A nanobody against an actinomycete SCP2 domain-containing protein

The starting design was a nanobody of 113 residues that sat against helices and loops of an SCP2 domain-containing protein from Actinomycetes, using all three CDRs and a little framework. Every structure and binding outcome described here came from computational prediction, and none was measured.

Target sequence: MTERFEAGSEQWMSALREVVEETLKGVDVTGVQVAFYEEYLNPPAHLLAHGETTLTWHVEIGEKAVAIGPGRVADPTFWIEADYEGVLRLVRALSTDPALPEIVRDLETKGRLRSFGDRSKLPPRIAAALVTMHDEIAKRTK

Starting nanobody: DVQLVESGGGLVQPGGSLRLSCAASESNFFSSYAAWYRQGPGEQRELVAVIDVGLGKNYADSVKGRFTISRDNAKNMVYLLMSNLRPEDTAVYYCNRNPNGPWGQGTQVTVSS

Predicted structure:
Amino acid sequence: MTERFEAGSEQWMSALREVVEETLKGVDVTGVQVAFYEEYLNPPAHLLAHGETTLTWHVEIGEKAVAIGPGRVADPTFWIEADYEGVLRLVRALSTDPALPEIVRDLETKGRLRSFGDRSKLPPRIAAALVTMHDEIAKRTK
Amino acid sequence: DVQLVESGGGLVQPGGSLRLSCAASESNFFSSYAAWYRQGPGEQRELVAVIDVGLGKNYADSVKGRFTISRDNAKNMVYLLMSNLRPEDTAVYYCNRNPNGPWGQGTQVTVSS
């Protein structure tokens, strides 16, 4: 049984890094330049770094390197802004969960999930990798 | 194991159109993620289109503007509308949500000049 962590905790961030790195090992990143971040609003106070008001992390995928870290990234391909409680519903759900489309619609309709940038710029192989990453982190989230 | 059945292929002249369909035996198999792949003679299988839970669509550069992926969750079906077909689109087309299989038999698309 895979150990599960509170979304946004230090341990969860370490799990996320591991998931991203493992998923991309099998992916051809030739010519890829993709960066994105996710910003979670209203997280529990214990998850916030000193002086921060949101829980934010980013991923950069390039031909030479992959980077995962806290905070935003400059000039992102896309980014999302989501309420922490709302995004937790998504992070816990596998991509095969029949409830997931309605969860997304509900959050978007209520303004608790907002997407920015242009996801259509993603190569299909990167778009597919993001789904794998989602499922793998879902298995490790409380 | 899920059974995947692709259909709608055929022989078509350049510039023609085809609509591929894919059914899965497992309910909700395509509810969040679906993809179309193709494999030409002597080539590796390549990912040509994806559709995600947010209805985001991504296409390989070689088919962008000509192919459209869509999904009908009520029927558990995914589709690929192919327009302005070219000889280089000749391939066996496969659907899936998992790049590692299992795979259906695929549907042959042949574009003859």

Numbering runs sequentially along each chain, without an antibody scheme. In CDR1, N28 rested on target P98, S32 hydrogen-bonded to the backbone of target S95, and Y33 lay against target A128 and V131. In CDR2, V53 met target L100, P101 and V104, while N58 hydrogen-bonded to the target backbone at R119 and L122. The binder's L47 and V50 covered target P124, and R97 of CDR3 leaned on target T96. Each variant was made from the best design so far, called the parent.

The first swap, Y59D in CDR2, was predicted to diminish binding greatly. The tyrosine had only grazed target P124, yet with aspartate the nanobody could not be placed reliably. So slight a contact does not explain the loss; the ring may have supported the nanobody's own structure.

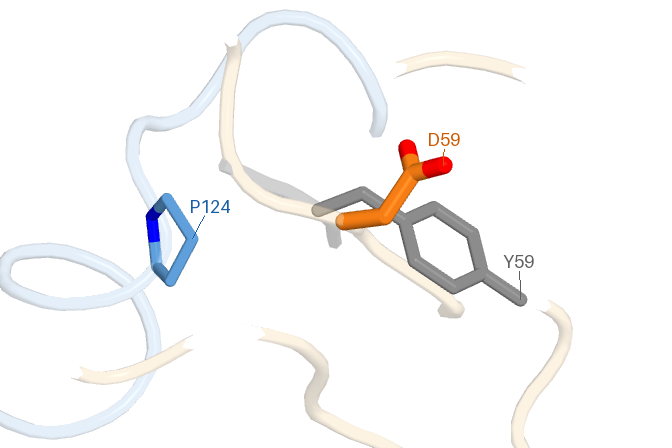
Y59D beside target P124, with the old side chain in gray, the new one in orange and the target in blue. Dashes in these pictures mark polar contacts in a single prediction; some don't hold up in repeat predictions, and the text doesn't count them.

S32D, in CDR1, came out behind in the prediction. The serine had touched target S95 and bonded to its backbone, whereas the variant had no dependable pose. Aspartate brings a charge and lacks serine's hydroxyl donor, which may suit that backbone poorly.

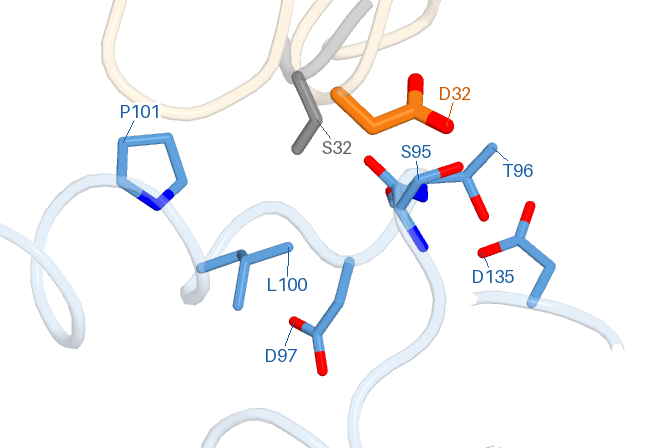
S32D with target S95, T96, D97 and their neighbours.

With N58S, the design fell far behind in the prediction. Besides its backbone hydrogen bonds, the asparagine had contacted target L122, P124 and A127. Serine is probably too short to bridge the same backbone groups, and no convincing complex emerged. The starting design remained the parent.

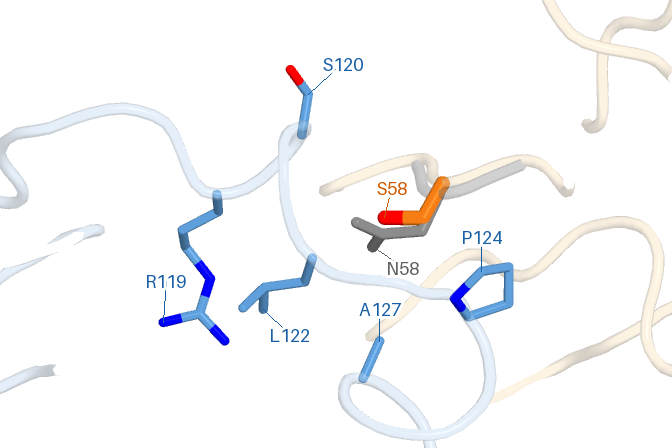
N58S among target R119, L122, P124 and A127.

P99V, in CDR3, was predicted to boost binding. Neither proline nor valine kept a steady contact with the target, so the gain was presumably indirect, perhaps from freeing the loop of proline's backbone constraint. This variant became the parent.

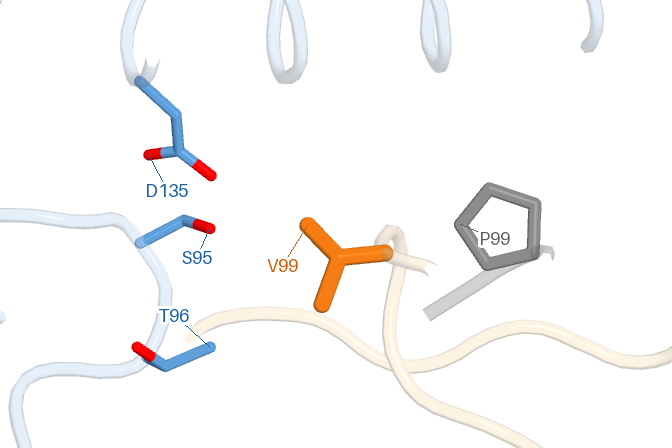
P99V shown with target S95, T96 and D135.

The double swap Y33W/N98T came out far ahead in the prediction. In the parent, Y33 touched only target V131, while tryptophan also reached target S95 and L100. In CDR3, N98 had lacked a steady partner, and threonine settled against target A128. The broader ring and threonine's methyl group could both have added nonpolar contact, so neither swap can take the credit alone. Both were carried forward.

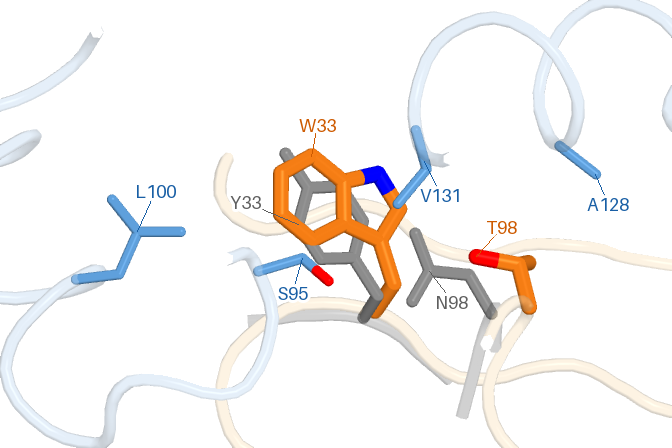
Y33W/N98T with target S95, L100, A128 and V131.

S32T was predicted to diminish binding sharply. The parent's serine still bonded to the backbone of target S95, but the threonine variant found no reliable placement. Because threonine keeps the hydroxyl, its extra methyl group may have crowded the site or altered the loop.

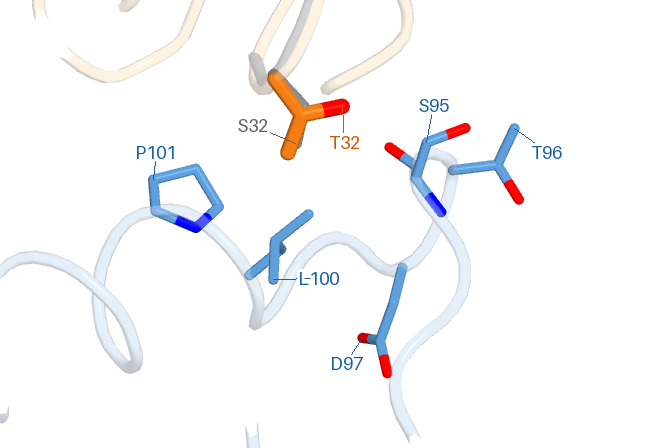
S32T near target S95, T96, L100 and P101.

W33I/V53F landed far behind the parent in the prediction. Isoleucine at 33 kept target V131 but gave up S95 and L100. Phenylalanine at 53 left valine's target partners, P101 and V104, for S95, L100 and H134. Elsewhere, binder S32 gained contact with target S95, and binder R97 lost target T96. Moving the aromatic bulk between loops apparently disturbed the fit, though either swap could have been responsible. Neither was kept.

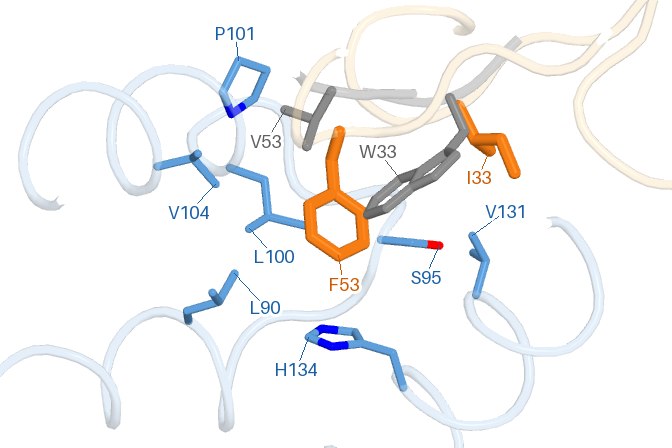
W33I/V53F amid target S95, L100, P101, V104, V131 and H134.

W33F came out ahead in the prediction. Phenylalanine held on to target S95 and V131 and let go of L100, so added contact does not account for the gain. The smaller, wholly nonpolar ring may simply have fitted more comfortably. The new parent carried F33, T98 and V99.

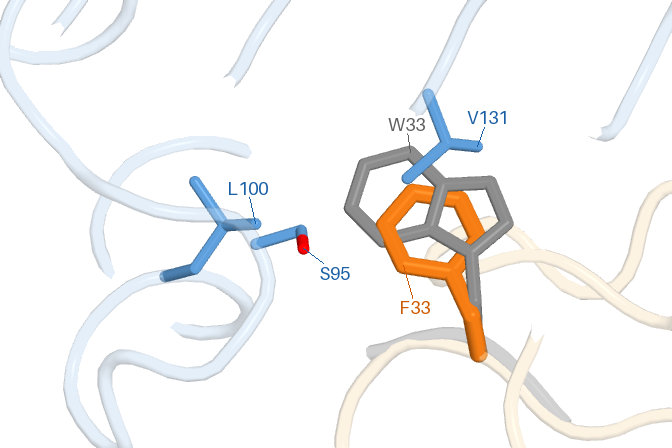
W33F with target S95, L100 and V131.

Together, F33I/V53I were predicted to diminish binding. Position 33 retained target V131 but lost S95, while isoleucine at 53 added target L100 to P101 and V104. Binder D52 also gained a salt bridge with target R119, and binder N58 a contact with target L122. These additions were evidently not enough. Loss of the flat ring at 33 is a plausible cause, but isoleucine was never tried there alone. The parent stayed unchanged.

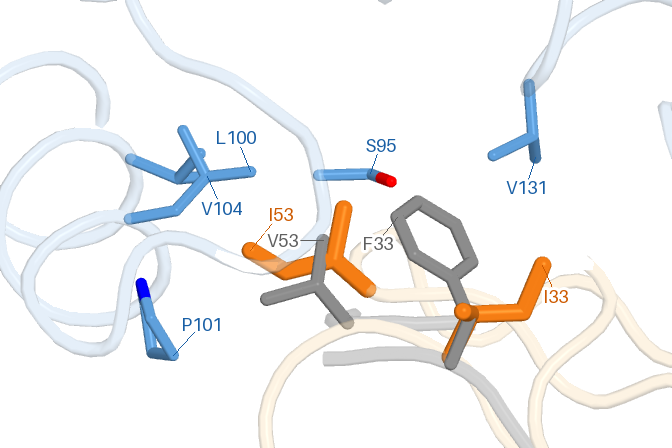
F33I/V53I among target S95, L100, P101, V104 and V131.

N58W put the design far behind in the prediction. Asparagine had bonded to the target backbone at R119 and L122 while resting on P124 and A127. With tryptophan there was no trustworthy pose, probably because its bulky ring cannot reproduce the small amide's hydrogen-bonding geometry.

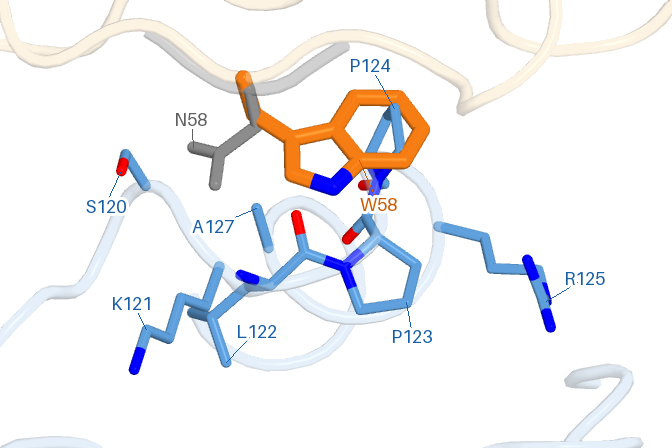
N58W alongside target S120 through R125 and A127.

Y59K was predicted to diminish binding severely. Tyrosine again only brushed target P124, and lysine left the nanobody's placement uncertain. Both a negative and a positive residue had now fared badly here, suggesting that losing the tyrosine mattered more than the sign of the charge.

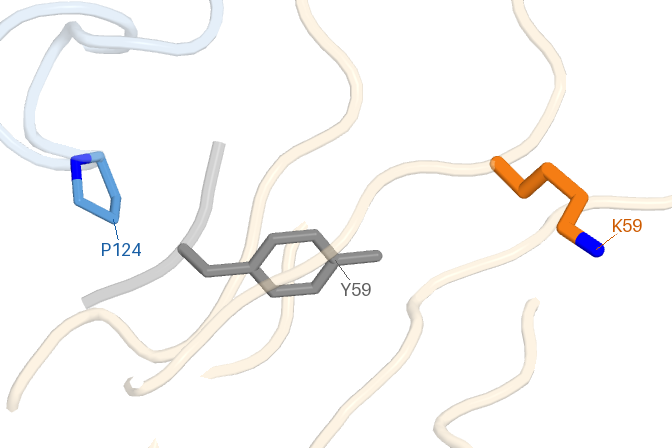
Y59K next to target P124.

The pair S31I/Y59K came out far behind in the prediction. Binder S31 had been at the fringe of target P98 and P101, as Y59 was of target P124, and the variant gave no dependable complex. Since Y59K alone had already caused a large drop, this said little about S31I.

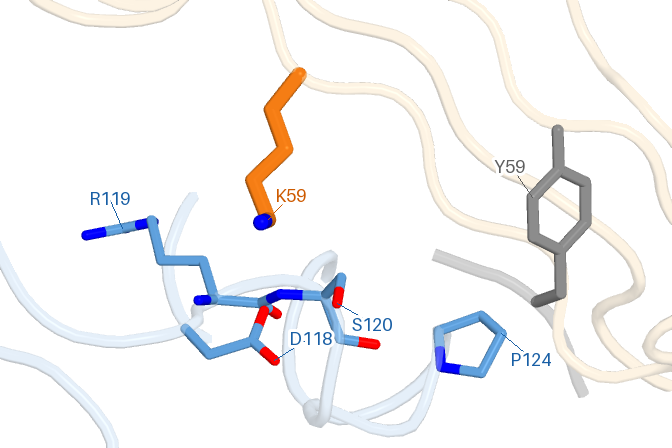
The Y59K swap with target D118, R119, S120 and P124.

In CDR3, T98W was predicted to diminish binding by a wide margin. Threonine had sat against target A128, whereas the tryptophan variant could not be positioned with confidence. There was probably too little room against that helix for so large a ring.

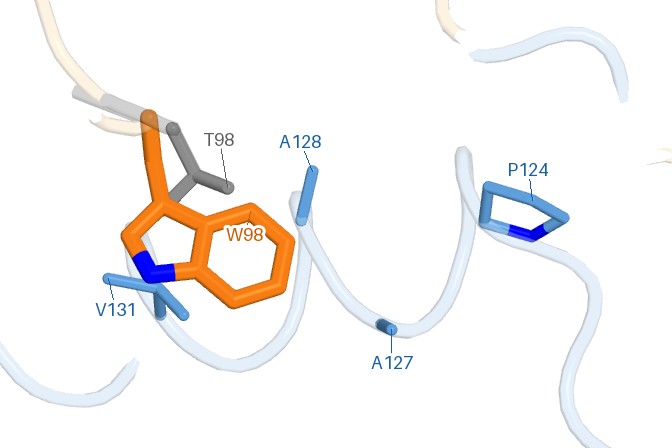
T98W with target P124, A127, A128 and V131.

N58L trailed far behind the parent in the prediction. Leucine is close to asparagine in size, but its side chain cannot hydrogen-bond to the target backbone at R119 and L122, and no reliable pose appeared. Taken with serine and tryptophan, this pointed to a need for the amide itself.

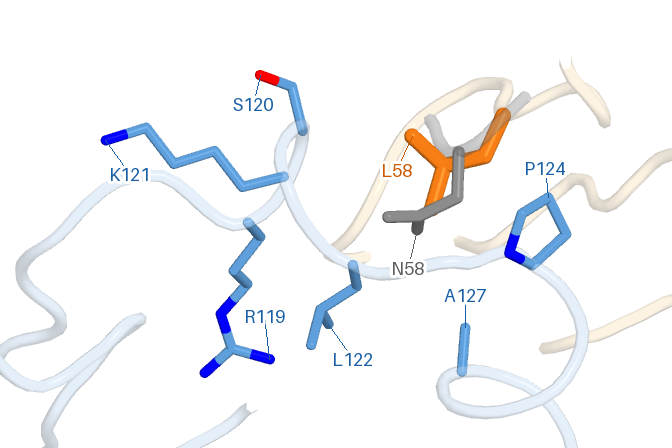
N58L among target R119, L122, P124 and A127.

V53A was predicted to diminish binding greatly. Valine had nestled against target P101 and V104, while alanine made no lasting contact. Trimming the side chain likely left that hydrophobic patch uncovered.

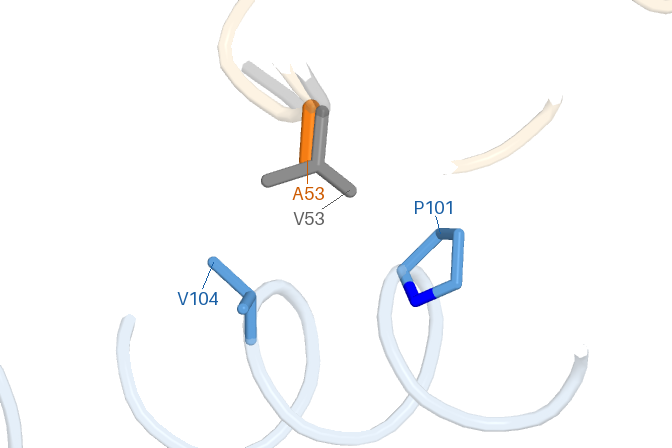
V53A with target P101 and V104.

The best design overall was therefore the parent made by W33F, which differed from the start by Y33F/N98T/P99V. It came out far ahead of the starting design in the prediction, with a confidently modelled interface.

Final nanobody: DVQLVESGGGLVQPGGSLRLSCAASESNFFSSFAAWYRQGPGEQRELVAVIDVGLGKNYADSVKGRFTISRDNAKNMVYLLMSNLRPEDTAVYYCNRTVNGPWGQGTQVTVSS

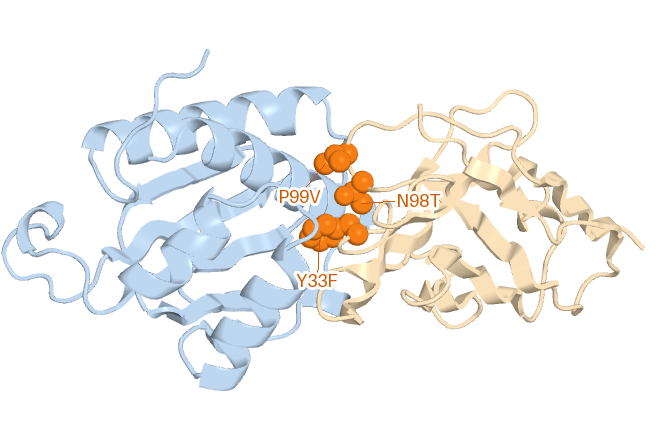
The whole final complex, with the target in pale blue, the binder in pale orange and the side chains changed from the start as orange spheres.

For this target, the predictions favored precise backbone hydrogen bonds surrounded by closely sized, mostly nonpolar contacts. On the polar side, that meant asparagine at binder position 58 for target R119 and L122, and a small serine at 32 near target S95. For packing, they favored an aromatic ring at binder 33 against target S95 and V131, with phenylalanine ahead of tryptophan, and valine at 53 against target P101 and V104. The preferred CDR3 had a compact threonine at 98, on target A128, and valine in place of proline at 99. Binder N28, L47, V50 and R97 completed the interface but were never varied.

The predictions argued against replacing binder N58, enlarging S32, shrinking V53, putting a bulky ring at 98, or trading Y59 for a charged residue, however little that tyrosine seemed to touch the target.